# Reshaping a minibinder for 6-pyruvoyl tetrahydrobiopterin synthase

The target is 6-pyruvoyl tetrahydrobiopterin synthase from Thermoprotei.

Target sequence: MHIKGCIALEISIGVDGIYFEAMHITHGFLDIDLIPHGHTYRLSVEIYGKPGSEGYILDLRELERIVRSVASNLDRSLIVPKGYTISDEVQTIFRKITICDKGNPTLENMALMIAENIYKLIGRKDIIVRVTLYEGASYFCRVSYP

Starting binder: GLLLEEVIENEENIYIIEVYKDSKGIYYLYFFYSEKPYGKPKYFSESSYKTEKKIKKAVKALIKLIQ

In silico complex, binder last:
């Protein structure tokens, strides 16, 4: 007779529909990937955790503020790989330049960078941050952090 | 007034570069893009330059970057 293991309730709360515009330069499969490509991005952020004594995982208004802050920092940003060299003239054109600390700013690395930043800003170790990052009309990446 | 409008296109984006000079002699570079096939042009960045020499260098560098 097999005794059923621990059943954990999986509960998440989240914020969706947060948009930003960004361009990225990647080392891609084609030479055209080295040209800045612009996309509309949409963030969907879920927090997995255990509700406290009052039934809350966290304050959704604070979560929304954090997610909007992360999106705002990327909005109208040129996102470049770590170590990418940018000419003086290009730097004057793009007032906001973001270095992807994961290296190549692929959809996967951007989603991971965002998830890590949100996790750090929440400042709790008892949660999992799940980010879905939509790129343009058709593409998305989903990542959990940690 | 508007001094220049360049439209540059690839498979994913249409880029629009516009240059204006204001009444104070300041040159402005506006950079827009749209996603193909159905995206509408969206403002991306604005920069300003005090001399014609500097704005021409910036426009040349931007065109080189996106072609």
């Amino acid at each position: 007779m097999h005794i059923k293991g621990c059943i954990a309730l999986e509960i998440s709360i989240g914020v969706d529909g947060i948009y930003f515009e960004a361009m990225h330069i990647t080392h891609g499969f084609l030479d055209i990937d080295l040209i800045p490509h612009g996309h509309t991005y949409r963030l969907s952020v879920e927090i997995y955790g255990k509700p406290g004594s009052e039934g809350y995982i966290l304050d959704l208004r604070e979560l929304e503020r954090i997610v909007r802050s992360v999106a705002s920092n990327l909005d109208r940003s040129l996102i470049v790989p770590k170590g990418y060299t940018i000419s003086d003239e290009v730097q004057t054109i793009f007032r906001k330049i973001t270095i992807c600390d994961k290296g190549n700013p692929t959809l996967e690395n951007m989603a991971l960078m965002i998830a890590e930043n949100i996790y750090k800003l929440i400042g709790r170790k008892d949660i999992i941050v799940r980010v879905t990052l939509y790129e343009g009309a058709s593409y998305f990446c989903r990542v959990s952090y940690p | 007034g508007l001094l220049l409008e360049e439209v540059i296109e690839n498979e994913e984006n249409i880029y629009i570069i516009e240059v204006y000079k204001d009444s104070k002699g300041i040159y402005y570079l506006y950079f827009f893009y749209s996603e193909k096939p159905y995206g509408k042009p969206k403002y991306f960045s604005e920069s300003s330059y005090k001399t014609e020499k500097k704005i021409k260098k910036a426009v040349k560098a931007l065109i080189k970057l996106i072609q």

Every structure and every effect on binding described here is a computed prediction, not a measurement.

## 1. What do Glu35Leu, Phe44Glu and Lys57Met do?

In the starting binder, Glu35 hydrogen-bonds to the target's His39 and Thr40, Phe44 rests on a target patch including Met23 and Phe94, and Lys57 pairs with target Glu89.

The design ranks far lower and is dropped. No reliable pose emerges, so contacts cannot explain why, though putting a charge against a greasy patch is a plausible cause.

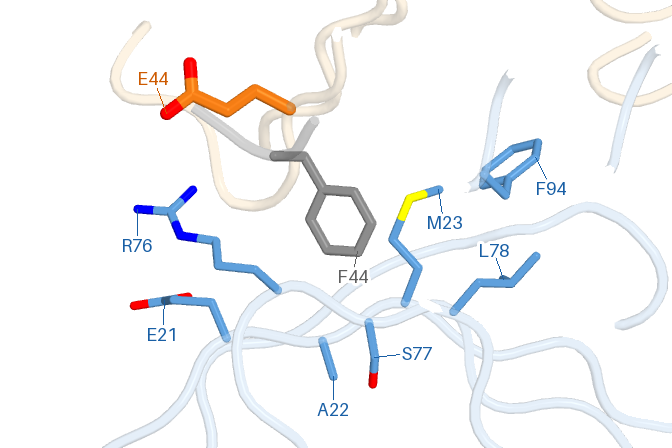
Phe44Glu, with the old side chain in gray, the new in orange, and target residues including Met23, Arg76 and Phe94 in blue. These views use one predicted model apiece and draw its polar contacts as dashes; the discussion ignores those that don't recur across predictions.

## 2. What if Tyr15Phe, Tyr43Leu and Ser45Ala remove hydroxyls?

The binder's Tyr15 touches target Met23 and hydrogen-bonds to the backbone of target Pro36. Tyr43 bonds through its own backbone to target Arg76, and Ser45 bonds to the backbone of target Ile93.

Predicted binding is improved, and all three substitutions carry forward in the best design so far. Those hydrogen bonds disappear, but Phe15 stays on Met23 and Ala45 settles against the target's Ile93 and Phe94. A methyl may suit that nonpolar surface better than a hydroxyl, although no substitution is tested alone.

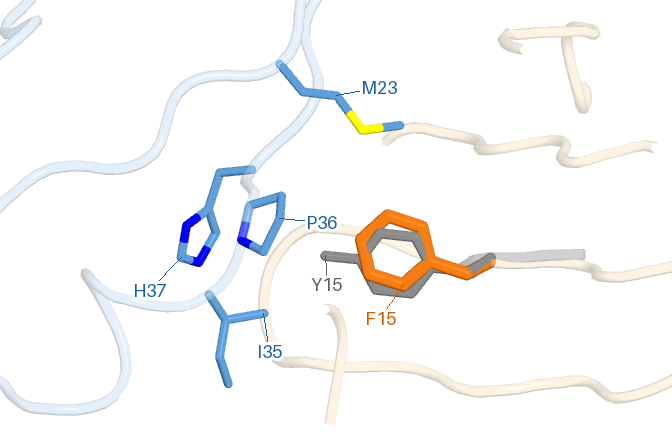
Tyr15Phe beside the target's Met23 and Pro36.

## 3. How do Phe44His, Ala58Gly and Leu65Ala fare?

Phe44 covers the target's Met23 and Phe94. From the binder's helix, Ala58 meets target Ile93, and Leu65 meets target Pro36, Val90 and Phe94.

Predicted binding falls far below that of the best design so far. His44 keeps much of the old footprint, but Gly58 only grazes Ile93 and Ala65 retains just Val90. Thinner hydrophobic cover probably hurts, and glycine may also loosen the helix.

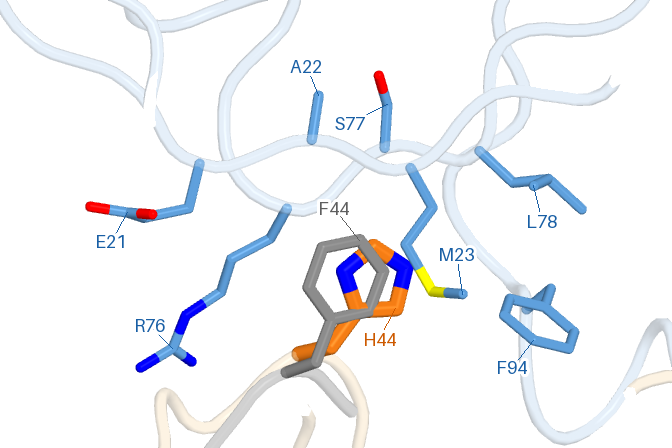
Phe44His among the target's Met23, Arg76 and Phe94.

## 4. What comes of Asn10Gln and Glu35Gln?

In a binder loop, Asn10 brushes the target's Ile35, Pro36 and His37. Glu35, on the third strand, bonds to target His39 and the Thr40 backbone.

The design ranks about the same and is not adopted. Gln10 stays peripheral, while Gln35 has no lasting contact. Glu35's hydrogen bonds may be worth little, perhaps because water competes for the same partners.

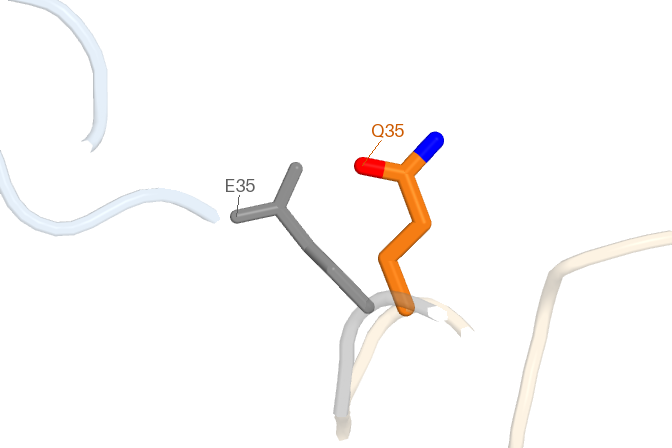
Glu35Gln, with the old binder laid onto the new pose and no target residue near enough to draw.

## 5. Do Glu12Arg and Phe15Leu make a difference?

The binder's loop residue Glu12 lies against target His37 and hydrogen-bonds to target His39, while Phe15 contacts target Met23.

Predicted binding is essentially unchanged, and neither is kept. Arg12 still leans on His37, and Leu15 hardly reaches Met23. The charge at position 12 appears to matter little.

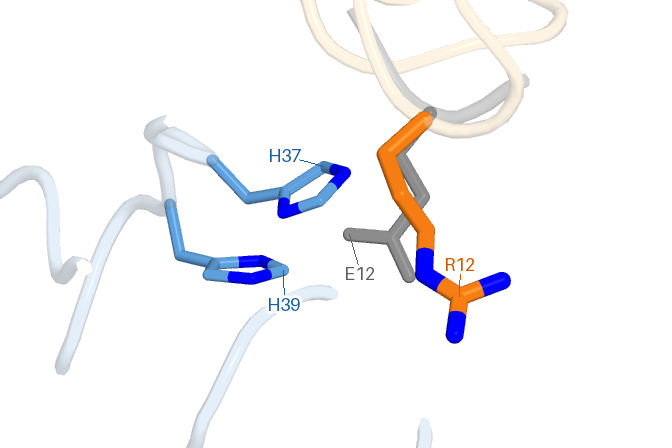
Glu12Arg beside the target's His37 and His39.

## 6. What happens with Lys42Asn, Tyr49Leu and Gln67Trp?

On the binder's fourth strand, Lys42 forms a salt bridge with target Glu21 and a hydrogen bond with target Thr40, while Tyr49 bonds to target Thr92. The terminal Gln67 skims target Ile35.

This combination is predicted to weaken binding greatly. Asn42 hydrogen-bonds to Glu21 without the charge pairing, Leu49 cannot replace the bond to Thr92, and Trp67 adds little contact. Either polar loss could be responsible.

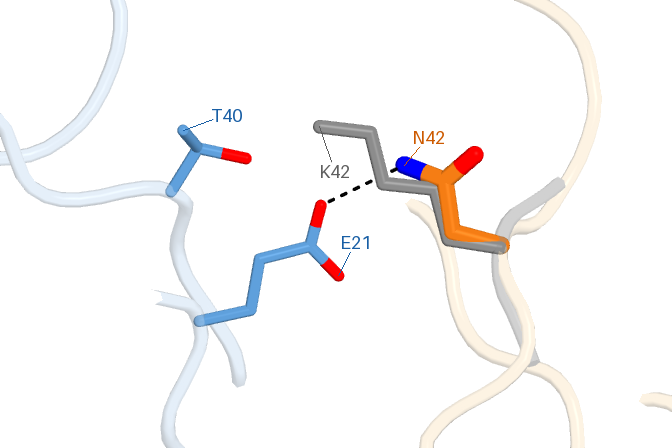
Lys42Asn with the target's Glu21 and Thr40.

## 7. Where do Glu35Gln, Glu46Tyr and Tyr49Thr lead?

The binder's Glu35 bonds to target His39 and Thr40, Glu46 lightly touches target Ile93, and Tyr49 bonds to target Thr92.

The result ranks far lower. Gln35 shifts to the backbone of target Gly38, Tyr46 makes only glancing contacts, and Thr49 loses touch with the target. Since Glu35Gln is tolerated in design 4, suspicion falls on the shortened residue 49, though Tyr46 may contribute.

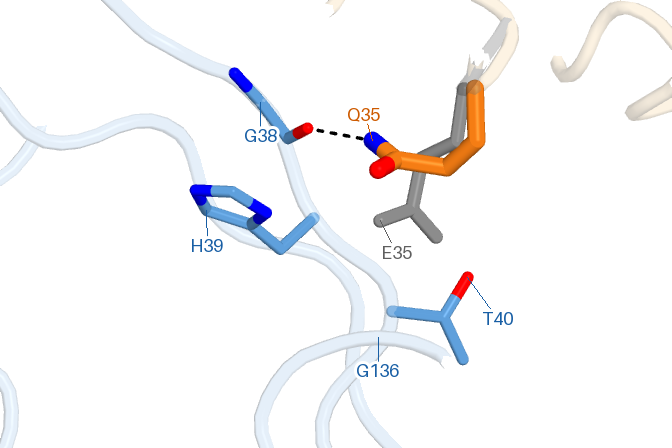
Glu35Gln near the target's Gly38, His39 and Thr40.

## 8. What about Glu12Ile with Phe15Leu?

Again, the binder's Glu12 starts against target His37 and His39, and Phe15 against target Met23.

The ranking holds about level, and the pair is not retained. Ile12 keeps the His37 contact, while Leu15 draws back from Met23. Acidic, basic and nonpolar side chains all seem acceptable at position 12.

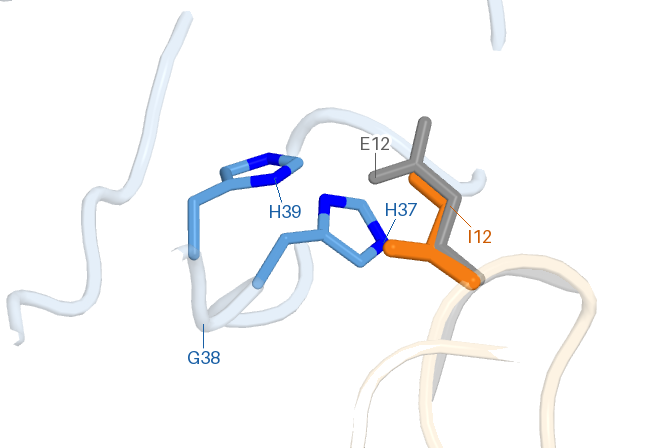
Glu12Ile with the target's His37, Gly38 and His39.

## 9. How does the binder respond to Tyr33Asn and Ala58Leu?

Tyr33, on the binder's third strand, lies across the target's Met23, Gly38 and His39 and hydrogen-bonds to its Glu21. Ala58 sits against target Ile93.

Predicted binding is sharply reduced. Asn33 touches Met23 and bonds to the Gly38 backbone but gives up Glu21 and His39. Leu58 spreads onto target Glu89 and Thr92, while the binder's Phe44 leaves target Phe94. The missing ring, crowding by leucine, or both could explain the drop.

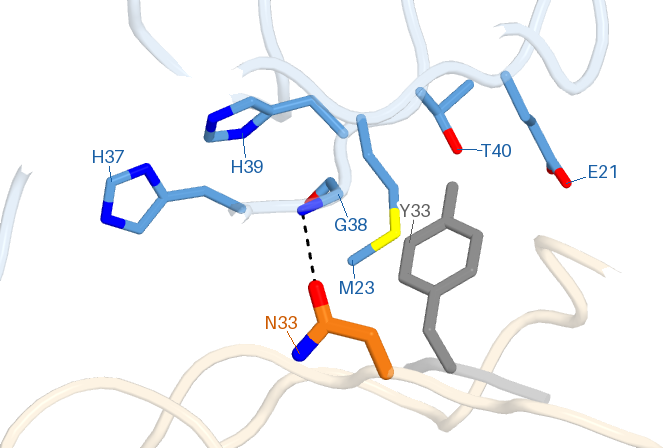
Tyr33Asn among the target's Glu21, Met23, Gly38 and His39.

## 10. What follows from Glu35Tyr, Lys42Asp and Ser47Thr?

The binder's Glu35 bonds to target His39, Lys42 pairs with target Glu21, and Ser47 just reaches target Thr92 and Ile93.

This design ranks far below the best design so far. Tyr35 rests on His39, Thr47 bonds to the Thr92 backbone, and Asp42 turns to target Arg76. That new salt bridge may be a poor trade for the one with Glu21, which an aspartate would tend to repel.

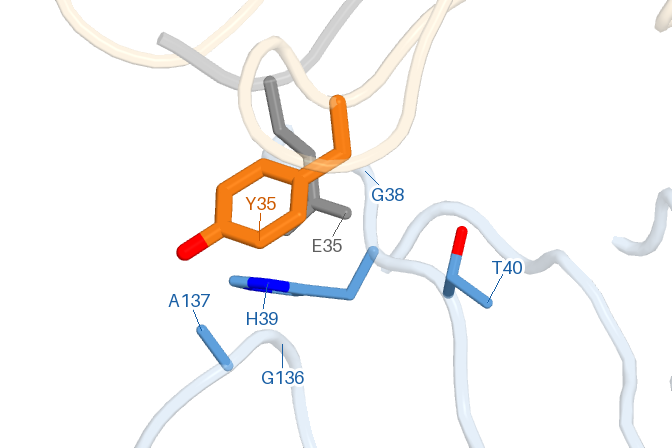
Glu35Tyr near the target's His39, Thr40 and Gly136.

## 11. What is the effect of Leu29Phe, Leu43Arg and Tyr49Thr?

In the binder, Leu29 contacts target Ile93, Leu43 grazes target Arg76, and Tyr49 bonds to target Thr92.

Predicted binding is greatly reduced. Phe29 keeps Ile93 and Arg43 makes a backbone bond to Arg76, but Thr49 has no stable contact, and the binder's Tyr33 loses its bond to target Glu21. Sharing Tyr49Thr with design 7 implicates that substitution without proving it responsible.

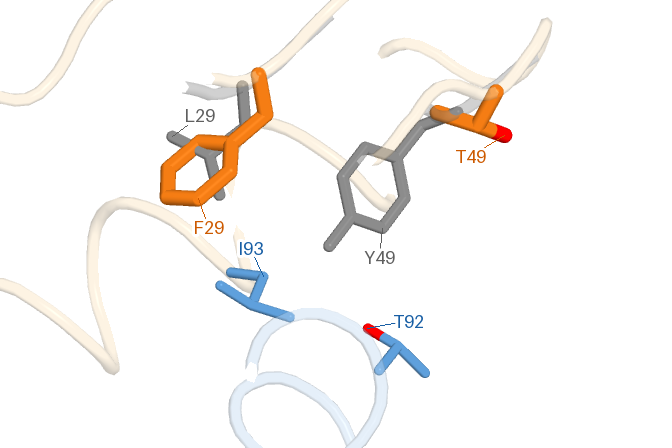
Leu29Phe and Tyr49Thr with the target's Thr92 and Ile93.

## 12. How do Tyr33Phe, Lys53Glu and Ile66Leu compare?

The binder's Tyr33 hydrogen-bonds to target Glu21. In the helix, Lys53 has no consistent target partner and Ile66 touches target Pro36.

Predicted binding is about the same, so the set is left behind. Phe33 lies against the target's Glu21, Met23, Gly38 and His39, Glu53 stays off the interface, and Leu66 makes only faint contact. Alongside design 9, this suggests the ring at position 33 matters more than its hydroxyl.

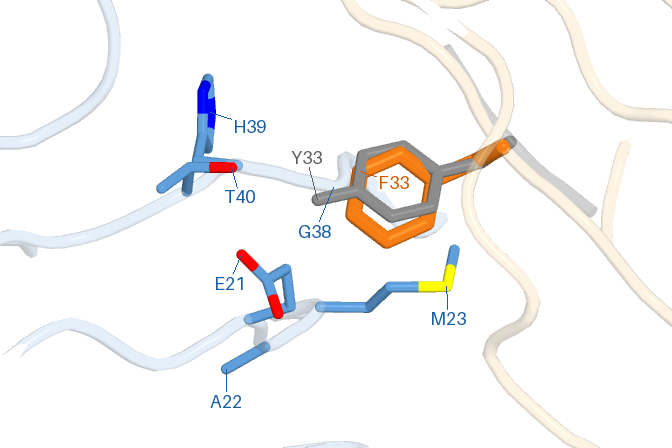
Tyr33Phe among the target's Glu21, Met23, Gly38 and His39.

## 13. What does pairing Phe31Glu with Glu35Gln do?

The binder's Phe31 sits on target Met23 and Phe94, while Glu35 bonds to target His39 and Thr40.

The pair is predicted to weaken binding severely, leaving no dependable pose to inspect. Given the tolerance for Gln35 in design 4, the likelier cause is a carboxylate facing a hydrophobic surface.

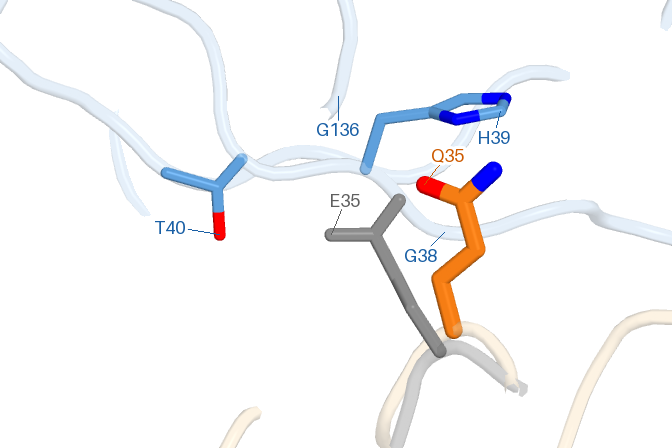
Glu35Gln beside the target's Gly38, His39 and Thr40.

## 14. How do Leu43Thr and Tyr49His play out?

The binder's Leu43 brushes target Arg76, and Tyr49 both leans on and bonds to target Thr92.

The design ranks lower. Thr43 gains a backbone bond to Arg76, but His49 scarcely contacts Thr92. Although aromatic and polar, histidine may be too short to stand in for tyrosine.

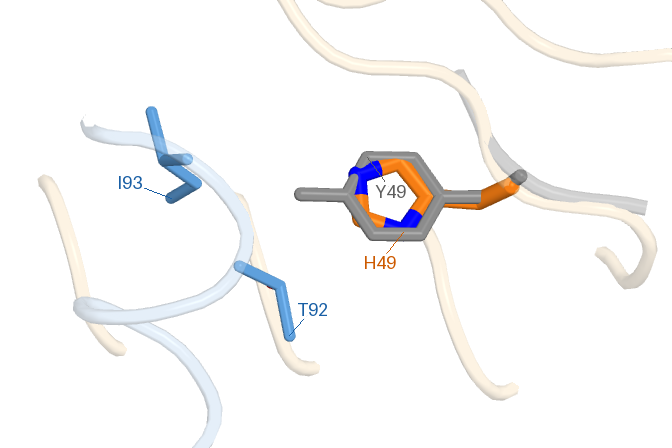
Tyr49His near the target's Thr92 and Ile93.

## 15. What changes with Glu11Asp and Phe44Leu?

The binder's loop residue Glu11 touches target Ile32. Phe44 spans the target's Glu21, Ala22, Met23, Arg76, Ser77 and Phe94.

This design ranks higher and becomes the best design so far, with both substitutions kept. Asp11 hydrogen-bonds to target His37, and Leu44 contacts just Ala22 and Met23. The binder's Asn10 gains a bond to the backbone of target Pro36, and Tyr33 trades its Glu21 bond for bonds to target Thr40. A smaller, still hydrophobic residue 44 may let the interface settle differently, but the gain could equally come from the loop.

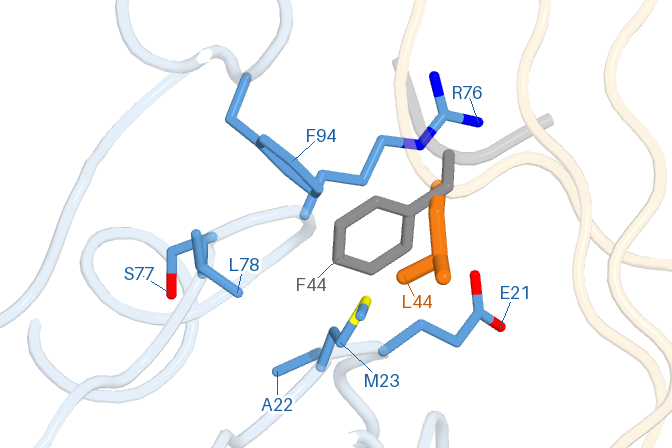
Phe44Leu with the target's Ala22, Met23, Arg76 and Phe94.

## 16. What do Tyr28Gln, Ser47Val and Tyr49Arg bring?

The binder's Tyr28 has no regular target contact, Ser47 skims target Thr92 and Ile93, and Tyr49 bonds to Thr92.

Predicted binding is effectively unchanged, and none is carried forward. Gln28 and Val47 stay marginal, while Arg49 keeps the Thr92 bond and adds a salt bridge to target Glu89. Unlike leucine, threonine or histidine, arginine seems to combine enough reach with a hydrogen-bonding tip.

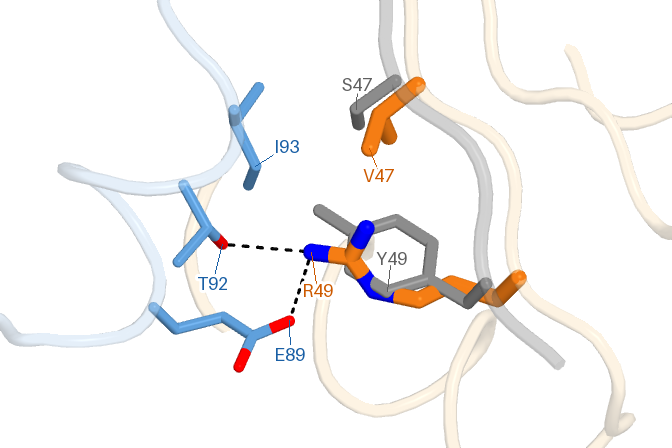
Tyr49Arg and Ser47Val with the target's Glu89, Thr92 and Ile93.

## 17. Do Lys24Asn and Ser47Val shift the prediction?

The binder's Lys24 lies in a loop without a steady target partner, and Ser47 grazes target Thr92 and Ile93.

The design ranks about level and is not adopted. Neither new residue gains a contact, which probably explains the small effect, although Ala45 slips off target Phe94.

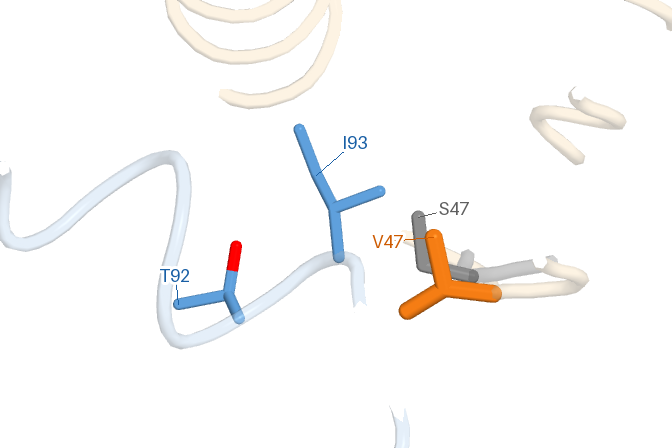
Ser47Val beside the target's Thr92 and Ile93.

## What does this target want from a binder?

The best design overall is design 15, carrying Glu11Asp, Tyr15Phe, Tyr43Leu, Phe44Leu and Ser45Ala. It ranks far higher than the start and has a confidently predicted interface.

Final binder: GLLLEEVIENDENIFIIEVYKDSKGIYYLYFFYSEKPYGKPKLLAESSYKTEKKIKKAVKALIKLIQ

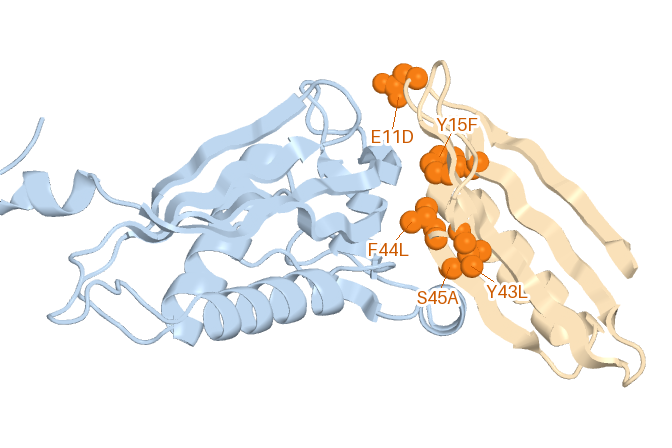
The final complex, with the target in pale blue, the binder in pale orange, and side chains that differ from the start as orange spheres.

The predictions favor hydrophobic cover over the target's Met23, Val90, Ile93 and Phe94, supplied by the binder's Phe31, Leu44 and Ala45 on the strands and Ala58, Leu62 and Leu65 on the helix. Around that patch, they favor an aromatic ring at binder position 33, a lysine at 42 facing target Glu21, and a long hydrogen-bonding side chain at 49, tyrosine or arginine, reaching target Thr92. The binder's Asp11 may help by bonding to target His37, while position 12 is permissive.

Because substitutions come in groups, these assignments remain inferences. The changes to avoid appear to be negative charge at binder positions 31, 42 or 44, loss of the ring at 33, shorter side chains at 49, and trimming of the helix's hydrophobic face.